Interviewer: The target is a tellurite resistance TerB family protein from Rhodobacterales, possibly one domain of it: MALFSRLRSGGGAPDTTIARAVLAPAVLTMAADGSVDRAELVQLNNVCGFSPIFGPLGPETVTRLVNEILNDLSKRGPHEVITEAAGKLSPALRETAFCFAMRIAMADGVLDDGEKAALSGTATRLELAPETFGKIVDVVAMMQRPATA

The starting minibinder is: EREREREERRERIIERFRRRVRRILGDDDDDDDEEVFEELRRFIEELIDKYDLEDLEDFYRFYLDVYFKFRDFPNEVIDRVFELIIEMWPELRQ

A model of the two together, with the target as the first chain:
Amino acid sequence: MALFSRLRSGGGAPDTTIARAVLAPAVLTMAADGSVDRAELVQLNNVCGFSPIFGPLGPETVTRLVNEILNDLSKRGPHEVITEAAGKLSPALRETAFCFAMRIAMADGVLDDGEKAALSGTATRLELAPETFGKIVDVVAMMQRPATA
Amino acid sequence: EREREREERRERIIERFRRRVRRILGDDDDDDDEEVFEELRRFIEELIDKYDLEDLEDFYRFYLDVYFKFRDFPNEVIDRVFELIIEMWPELRQ
Repeated sequence: MALFSRLRSGGGAPDTTIARAVLAPAVLTMAADGSVDRAELVQLNNVCGFSPIFGPLGPETVTRLVNEILNDLSKRGPHEVITEAAGKLSPALRETAFCFAMRIAMADGVLDDGEKAALSGTATRLELAPETFGKIVDVVAMMQRPATA
Repeated sequence: EREREREERRERIIERFRRRVRRILGDDDDDDDEEVFEELRRFIEELIDKYDLEDLEDFYRFYLDVYFKFRDFPNEVIDRVFELIIEMWPELRQ
């Protein structure tokens, strides 16, 4: 194993296929109004740092994946990009992907119409049950309560 | 003539909805009711125009719209508002 790793070590990036698929819904949501909100980008970096999926990859790899997904969205549109991502994910990881998307959308404690549309379309394409969707909204909203609640 | 009857019926249904929401929200501070009522009326009319709740994507978007409209209230209050809208949806949609 170590010998084969050395044969590829000069240019091999880690396989990011699953990580990219998990991240795609969050990137779609972050870009829903045609621009990337700085608060959402900061929250994405923070959340990814604590994730067993993204933590090992590091922030430079996560940033590259974001840019690749944004490029895909510009070329193929949200429906196609999310449907392809869903096809690479187990049902459990589809739930994980939606958690990231909801968490990023709620970075400033509100959702605009573009984010709502992106989240609802994503939930449908990820085939989330309504019960699971509701649980995720509830938990993420609990996480984003202000100190004045 | 026929259109006027439909509008009058819709106004009655929305007024029933408004009264029930007020009970859920703890309704004793009512001097500003006209502004709150008009906001709720506009909100429910938008939901009716935008969504078919038998379509799953519409249901999720509807869920987010209602949740975030009432997000300053406790979750049990939000749940009761959802239940009310779902209960009255056939009448509101007519």

Where do they meet?

Designer: The binder's third helix lies against target helices and loops running roughly from Met106 to Ala141. Residues numbered above 100 here are the target's, the rest the binder's. All structures and binding effects are computed, not measured.

Interviewer: Tyr60 rests on Ser120, Ala123, Pro130 and Phe133 and hydrogen-bonds to the Leu128 backbone. Does Y60E tend to improve or spoil predicted binding?

Designer: It tends to spoil it badly, leaving no reliable pose. Glutamate probably puts a charge where a ring covered nonpolar surface.

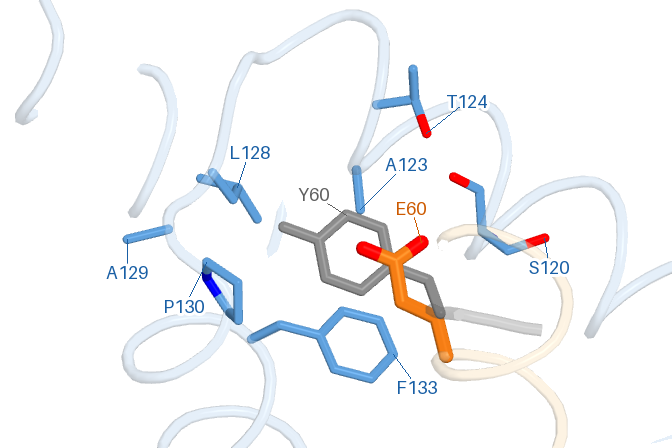
Y60E near Ala123, Pro130 and Phe133, with the old side chain gray, the new one orange and target residues blue. Only one of the repeated predictions is pictured each time, with dashes for its possible hydrogen bonds; the description keeps to bonds found in a majority of the models.

Interviewer: Leu56 grazes Thr124 and Pro130, Arg61 meets Ala117 and Ser120, and Leu64 contacts Lys116, Phe133 and Val137. In the model, does L56M+R61K+L64A tighten or loosen the complex?

Designer: It loosens it greatly, and the placement becomes uncertain. Alanine may leave a hole at 64, but no change is isolated.

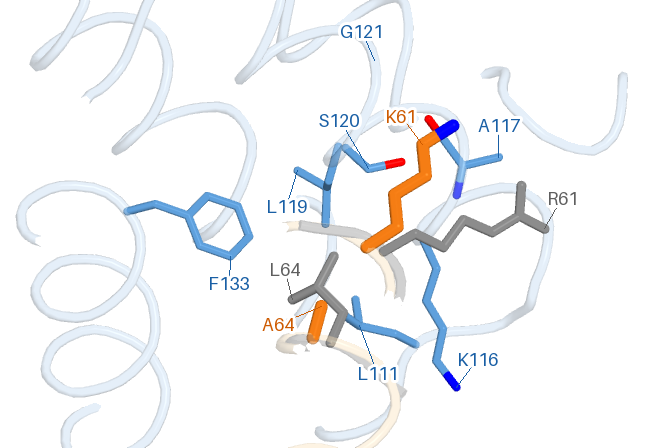
L64A and R61K near Lys116, Ser120 and Phe133, overlaid on the earlier design's pose.

Interviewer: Tyr63 covers Phe133, Gly134 and Val137. Summarise the predicted consequence of Y63M.

Designer: Essentially unaltered binding. Methionine keeps only Phe133, but new contacts elsewhere, including Ile86 with Glu131, may compensate.

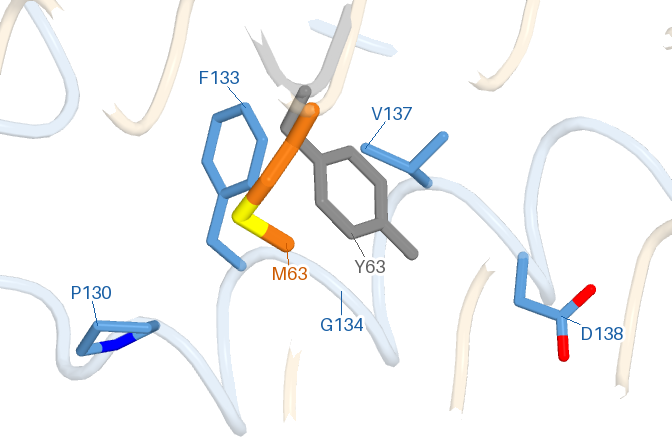
Y63M beside Phe133, Gly134 and Val137.

Interviewer: Arg71, in a loop, brushes Gly109. Would R71Y tighten or loosen the modelled grip?

Designer: Neither, likely. Tyrosine only skims Gly109, Gln144 and Arg145, suggesting a peripheral position.

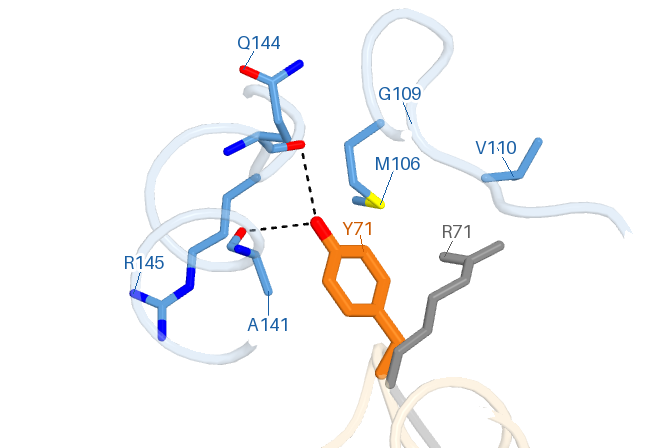
R71Y near Gly109, Gln144 and Arg145.

Interviewer: Phe68 sits against Met106 and Leu111. True or false: F68I weakens predicted binding.

Designer: True, and no dependable pose emerges. Short, branched isoleucine may not reach that hydrophobic patch.

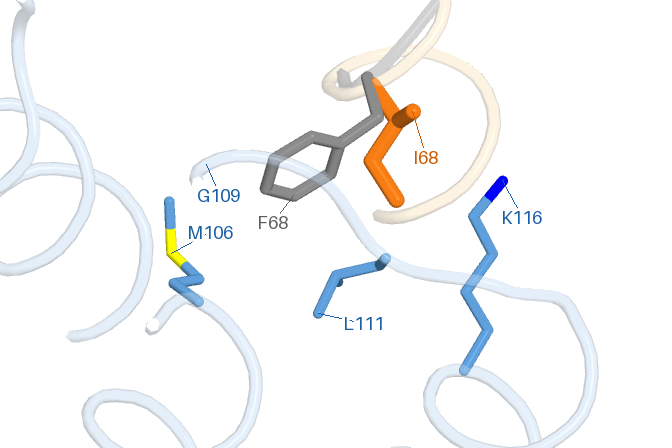
F68I near Met106 and Leu111, overlaid on the earlier design's pose.

Interviewer: Asp79, in the fourth helix, has no lasting target contact. Would the D79Q variant lose grip?

Designer: No, its predicted grip tightens, and it becomes the reference. Gln79 just reaches Asp138, while Ile86 gains Pro130 and Glu131. Removing a negative charge near Asp138 probably eases repulsion.

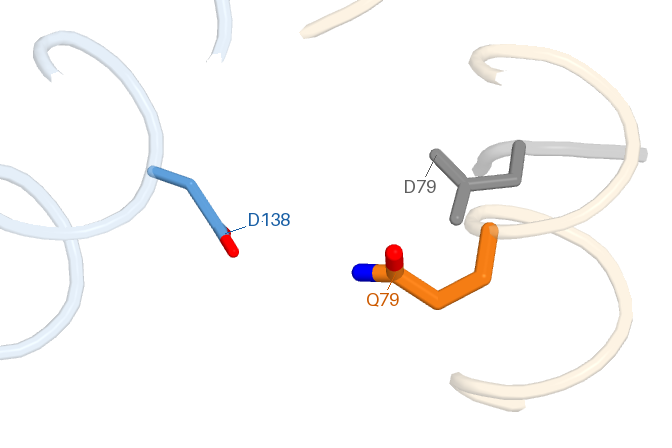
D79Q near Asp138.

Interviewer: Tyr67 lies on Val137, Asp138 and Ala141 and hydrogen-bonds to Asp138. Does Y67F tend to improve or spoil binding?

Designer: It seems to do neither in the model. Phenylalanine keeps all three neighbours without the bond, so the hydroxyl looks dispensable.

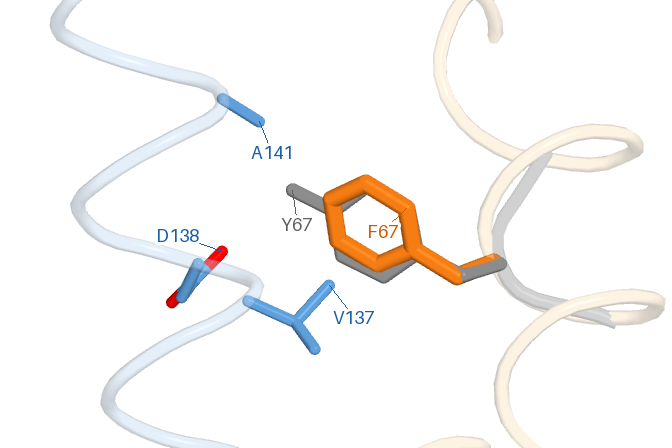
Y67F beside Val137, Asp138 and Ala141.

Interviewer: Glu57 contacts Ser120, Gly121 and Thr124, Tyr63 covers Phe133, Gly134 and Val137, and Asp65 forms a salt bridge with Lys116. Does E57D+Y63F+D65M tighten or loosen the computed complex?

Designer: It loosens it sharply, with no trustworthy pose. Shortening 57 or removing Lys116's polar partner could each contribute.

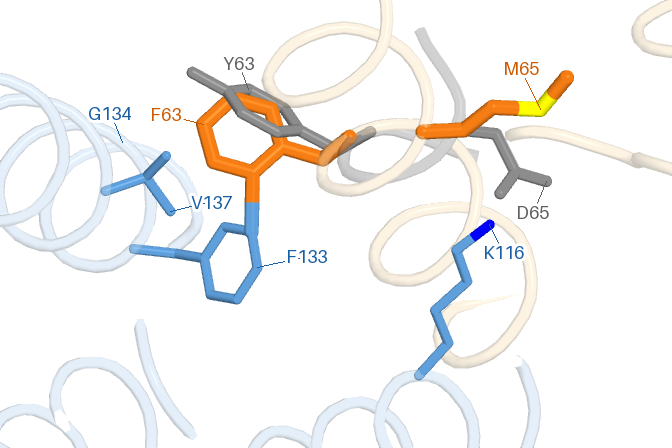
Y63F and D65M near Lys116, Phe133 and Val137.

Interviewer: Leu47 and Leu92 make no steady target contact, and Gln79 grazes Asp138. What is predicted for L47A+Q79D+L92F?

Designer: Reduced binding. Positions 47 and 92 stay off the target, Asp79 again sits near Asp138, and Ile86 and Trp89 lose Pro130. That fits charge repulsion, though the other changes may matter.

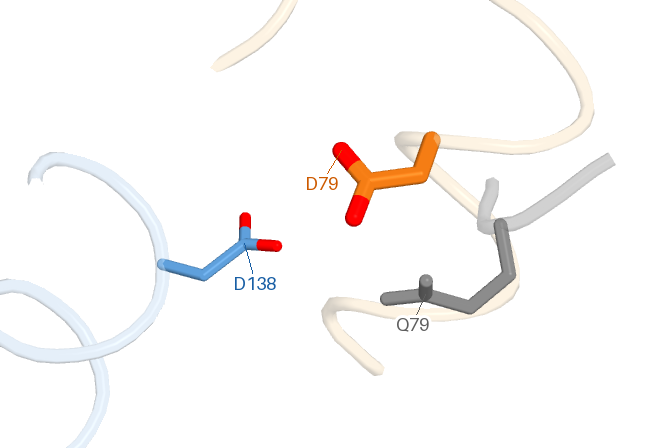
Q79D near Asp138.

Interviewer: Arg61 now pairs with Asp113 and contacts Lys116 and Ser120. Phe68 meets Met106 and Leu111, and Gln79 brushes Asp138. Would R61M+F68Y+Q79H tighten or loosen the grip?

Designer: Loosen it, the model says. Tyr68 hydrogen-bonds to the backbone from Gly109 to Leu111, and His79 to Asp138. However, the Asp113 salt bridge goes, as do contacts with Met106 and Pro130. The new bonds apparently don't offset the losses.

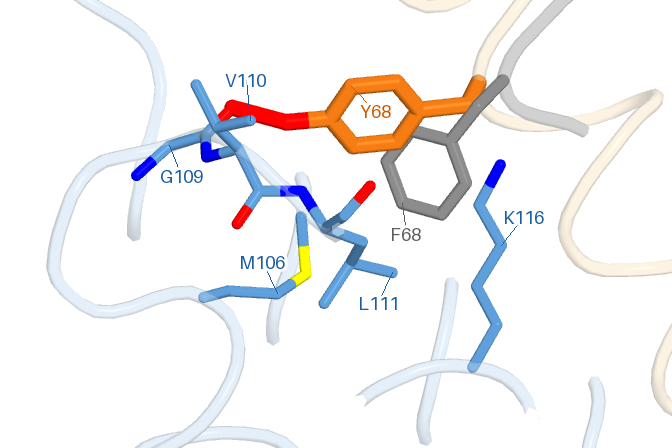
F68Y beside Met106, Gly109, Val110 and Leu111.

Interviewer: Tyr60 still spans Ser120, Ala123, Pro130 and Phe133 and bonds to Leu128. True or false: Y60D makes a weaker binder.

Designer: True, it is predicted to be far weaker, without a settled pose. Like glutamate, aspartate presumably cannot replace the ring's packing.

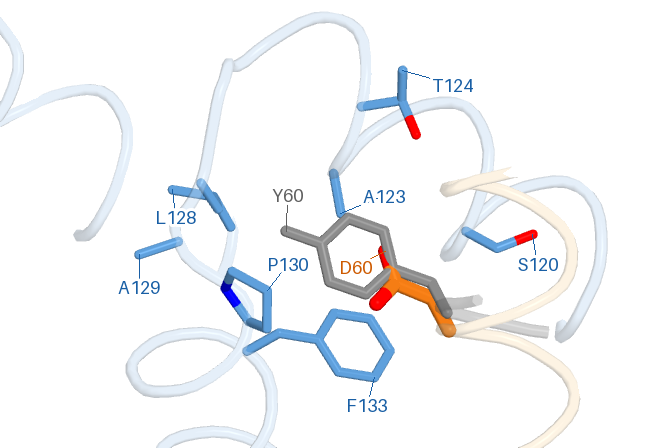
Y60D near Ala123, Leu128, Pro130 and Phe133.

Interviewer: Glu57 reaches Ser120, Gly121 and Thr124, Arg61 pairs with Asp113, and Phe68 touches Met106 and Leu111. Would E57D+R61Q+F68L lose grip?

Designer: Yes, its modelled grip loosens greatly. Asp57 and Gln61 both hydrogen-bond to Ser120 but give up Thr124 and Asp113 respectively, and Leu68 keeps only Leu111. All three are shorter, so lost reach is a plausible shared cause.

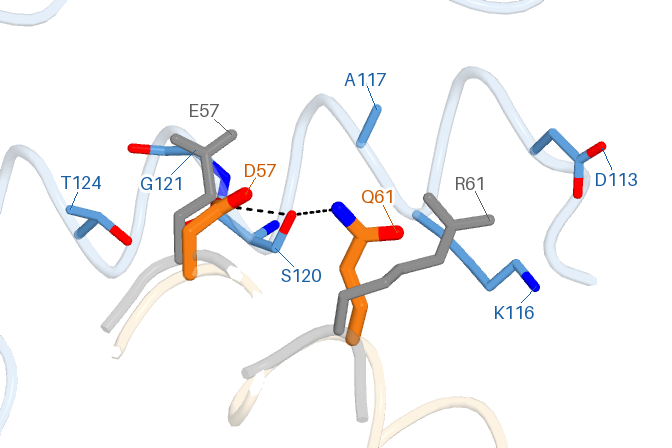
E57D and R61Q near Asp113, Ser120 and Thr124.

Interviewer: Returning to Tyr63, on Phe133, Gly134 and Val137, does Y63R tend to improve or spoil binding?

Designer: It tends to spoil predicted binding. Arginine gains a salt bridge with Asp138 but leaves Val137, and Tyr60 and Ile86 lose Pro130. Since methionine is tolerated, this spot probably prefers an uncharged side chain.

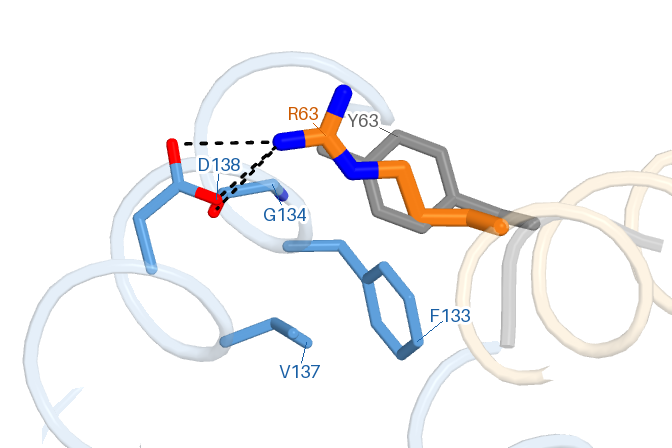
Y63R beside Phe133, Val137 and Asp138.

Interviewer: Phe43, in the second helix, has no steady contact with the target. Does F43Y tighten or loosen the modelled complex?

Designer: It tightens it, giving the new reference. Tyr43 also stays clear of the target, though Phe68 gains Val137. The contacts don't really explain the improvement.

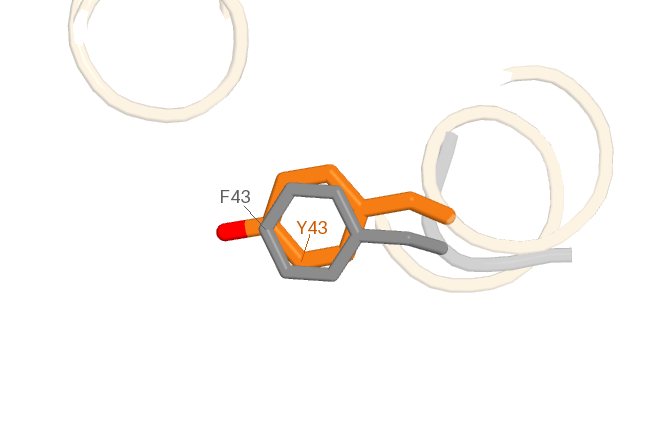
F43Y, with no target residue close enough to draw.

Interviewer: Leu56 rests on Thr124, Asp65 pairs with Lys116, and Phe68 contacts Met102, Met106, Leu111 and Val137. Summarise the prediction for L56Q+D65N+F68M.

Designer: Enhanced binding, so all three are carried forward. Gln56 hydrogen-bonds to the Leu128 backbone, Asn65 to Lys116, and Met68 nestles against Met106, Val110, Leu111 and Lys116. Arg61 trades its Asp113 salt bridge for contact with Ala117. Flexible methionine may suit that patch, but the credit can't be divided.

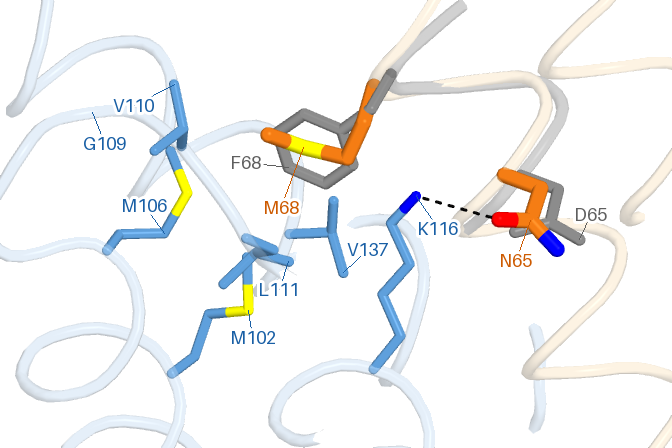
F68M and D65N near Met106, Val110, Leu111 and Lys116.

Interviewer: Phe59 skims Pro130, Tyr60 keeps its packing and Leu128 bond, and Arg61 meets Lys116, Ala117 and Ser120. Would F59M+Y60M+R61A tighten or loosen the grip?

Designer: Loosen it greatly, by prediction. Met59 leaves the target, Met60 loses Pro130 and Leu128, and Ala61 only grazes Ser120. Glu57's backbone bond to Thr124 goes too. The combined loss of coverage is the likely reason.

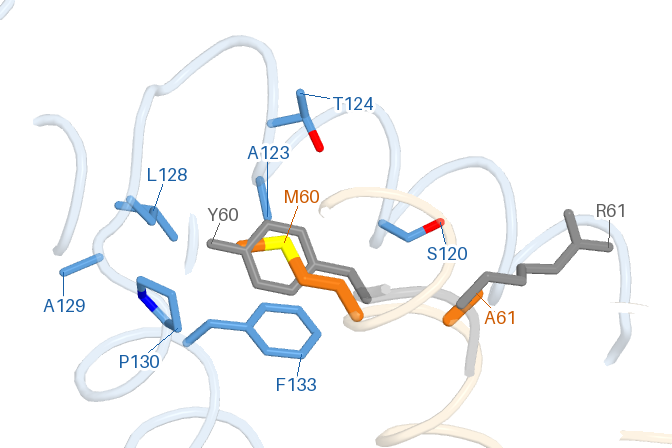
Y60M and R61A near Ser120, Leu128, Pro130 and Phe133.

Interviewer: Which design is best overall?

Designer: The one carrying F43Y+L56Q+D65N+F68M+D79Q, predicted to bind far better than the start, with a confidently modelled interface: EREREREERRERIIERFRRRVRRILGDDDDDDDEEVFEELRRYIEELIDKYDLEDQEDFYRFYLNVYMKFRDFPNEVIQRVFELIIEMWPELRQ

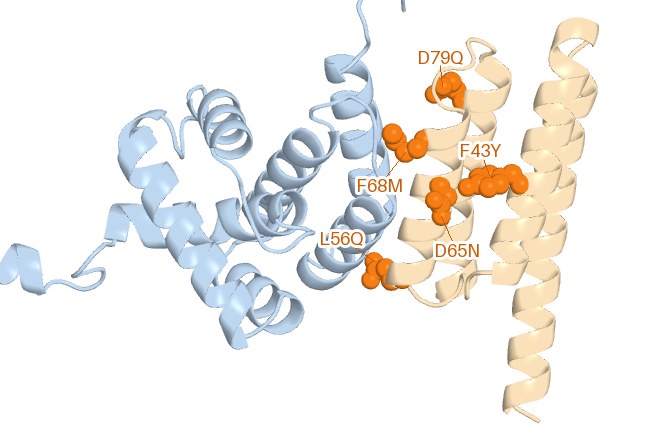
The final complex, target pale blue and binder pale orange, with side chains that differ from the start as orange spheres.

Interviewer: What does this target want from a binder?

Designer: The predictions favor a hydrophobic face on the third helix: tyrosine at 60 reaching Pro130, Phe133 and the Leu128 backbone, a large uncharged residue at 63, a ring at 67, and methionine or phenylalanine at 68 against Met106 and Leu111. Ile86 and Trp89 add cover over Pro130, and Tyr43 helps for unclear reasons.

They also favor Leu64, long side chains at 57 and 61, and hydrogen-bonding partners at 56 and 65, though that evidence comes only from combined changes. They disfavor acids at 60, arginine at 63, isoleucine at 68, and aspartate at 79, where neutral glutamine does better beside Asp138.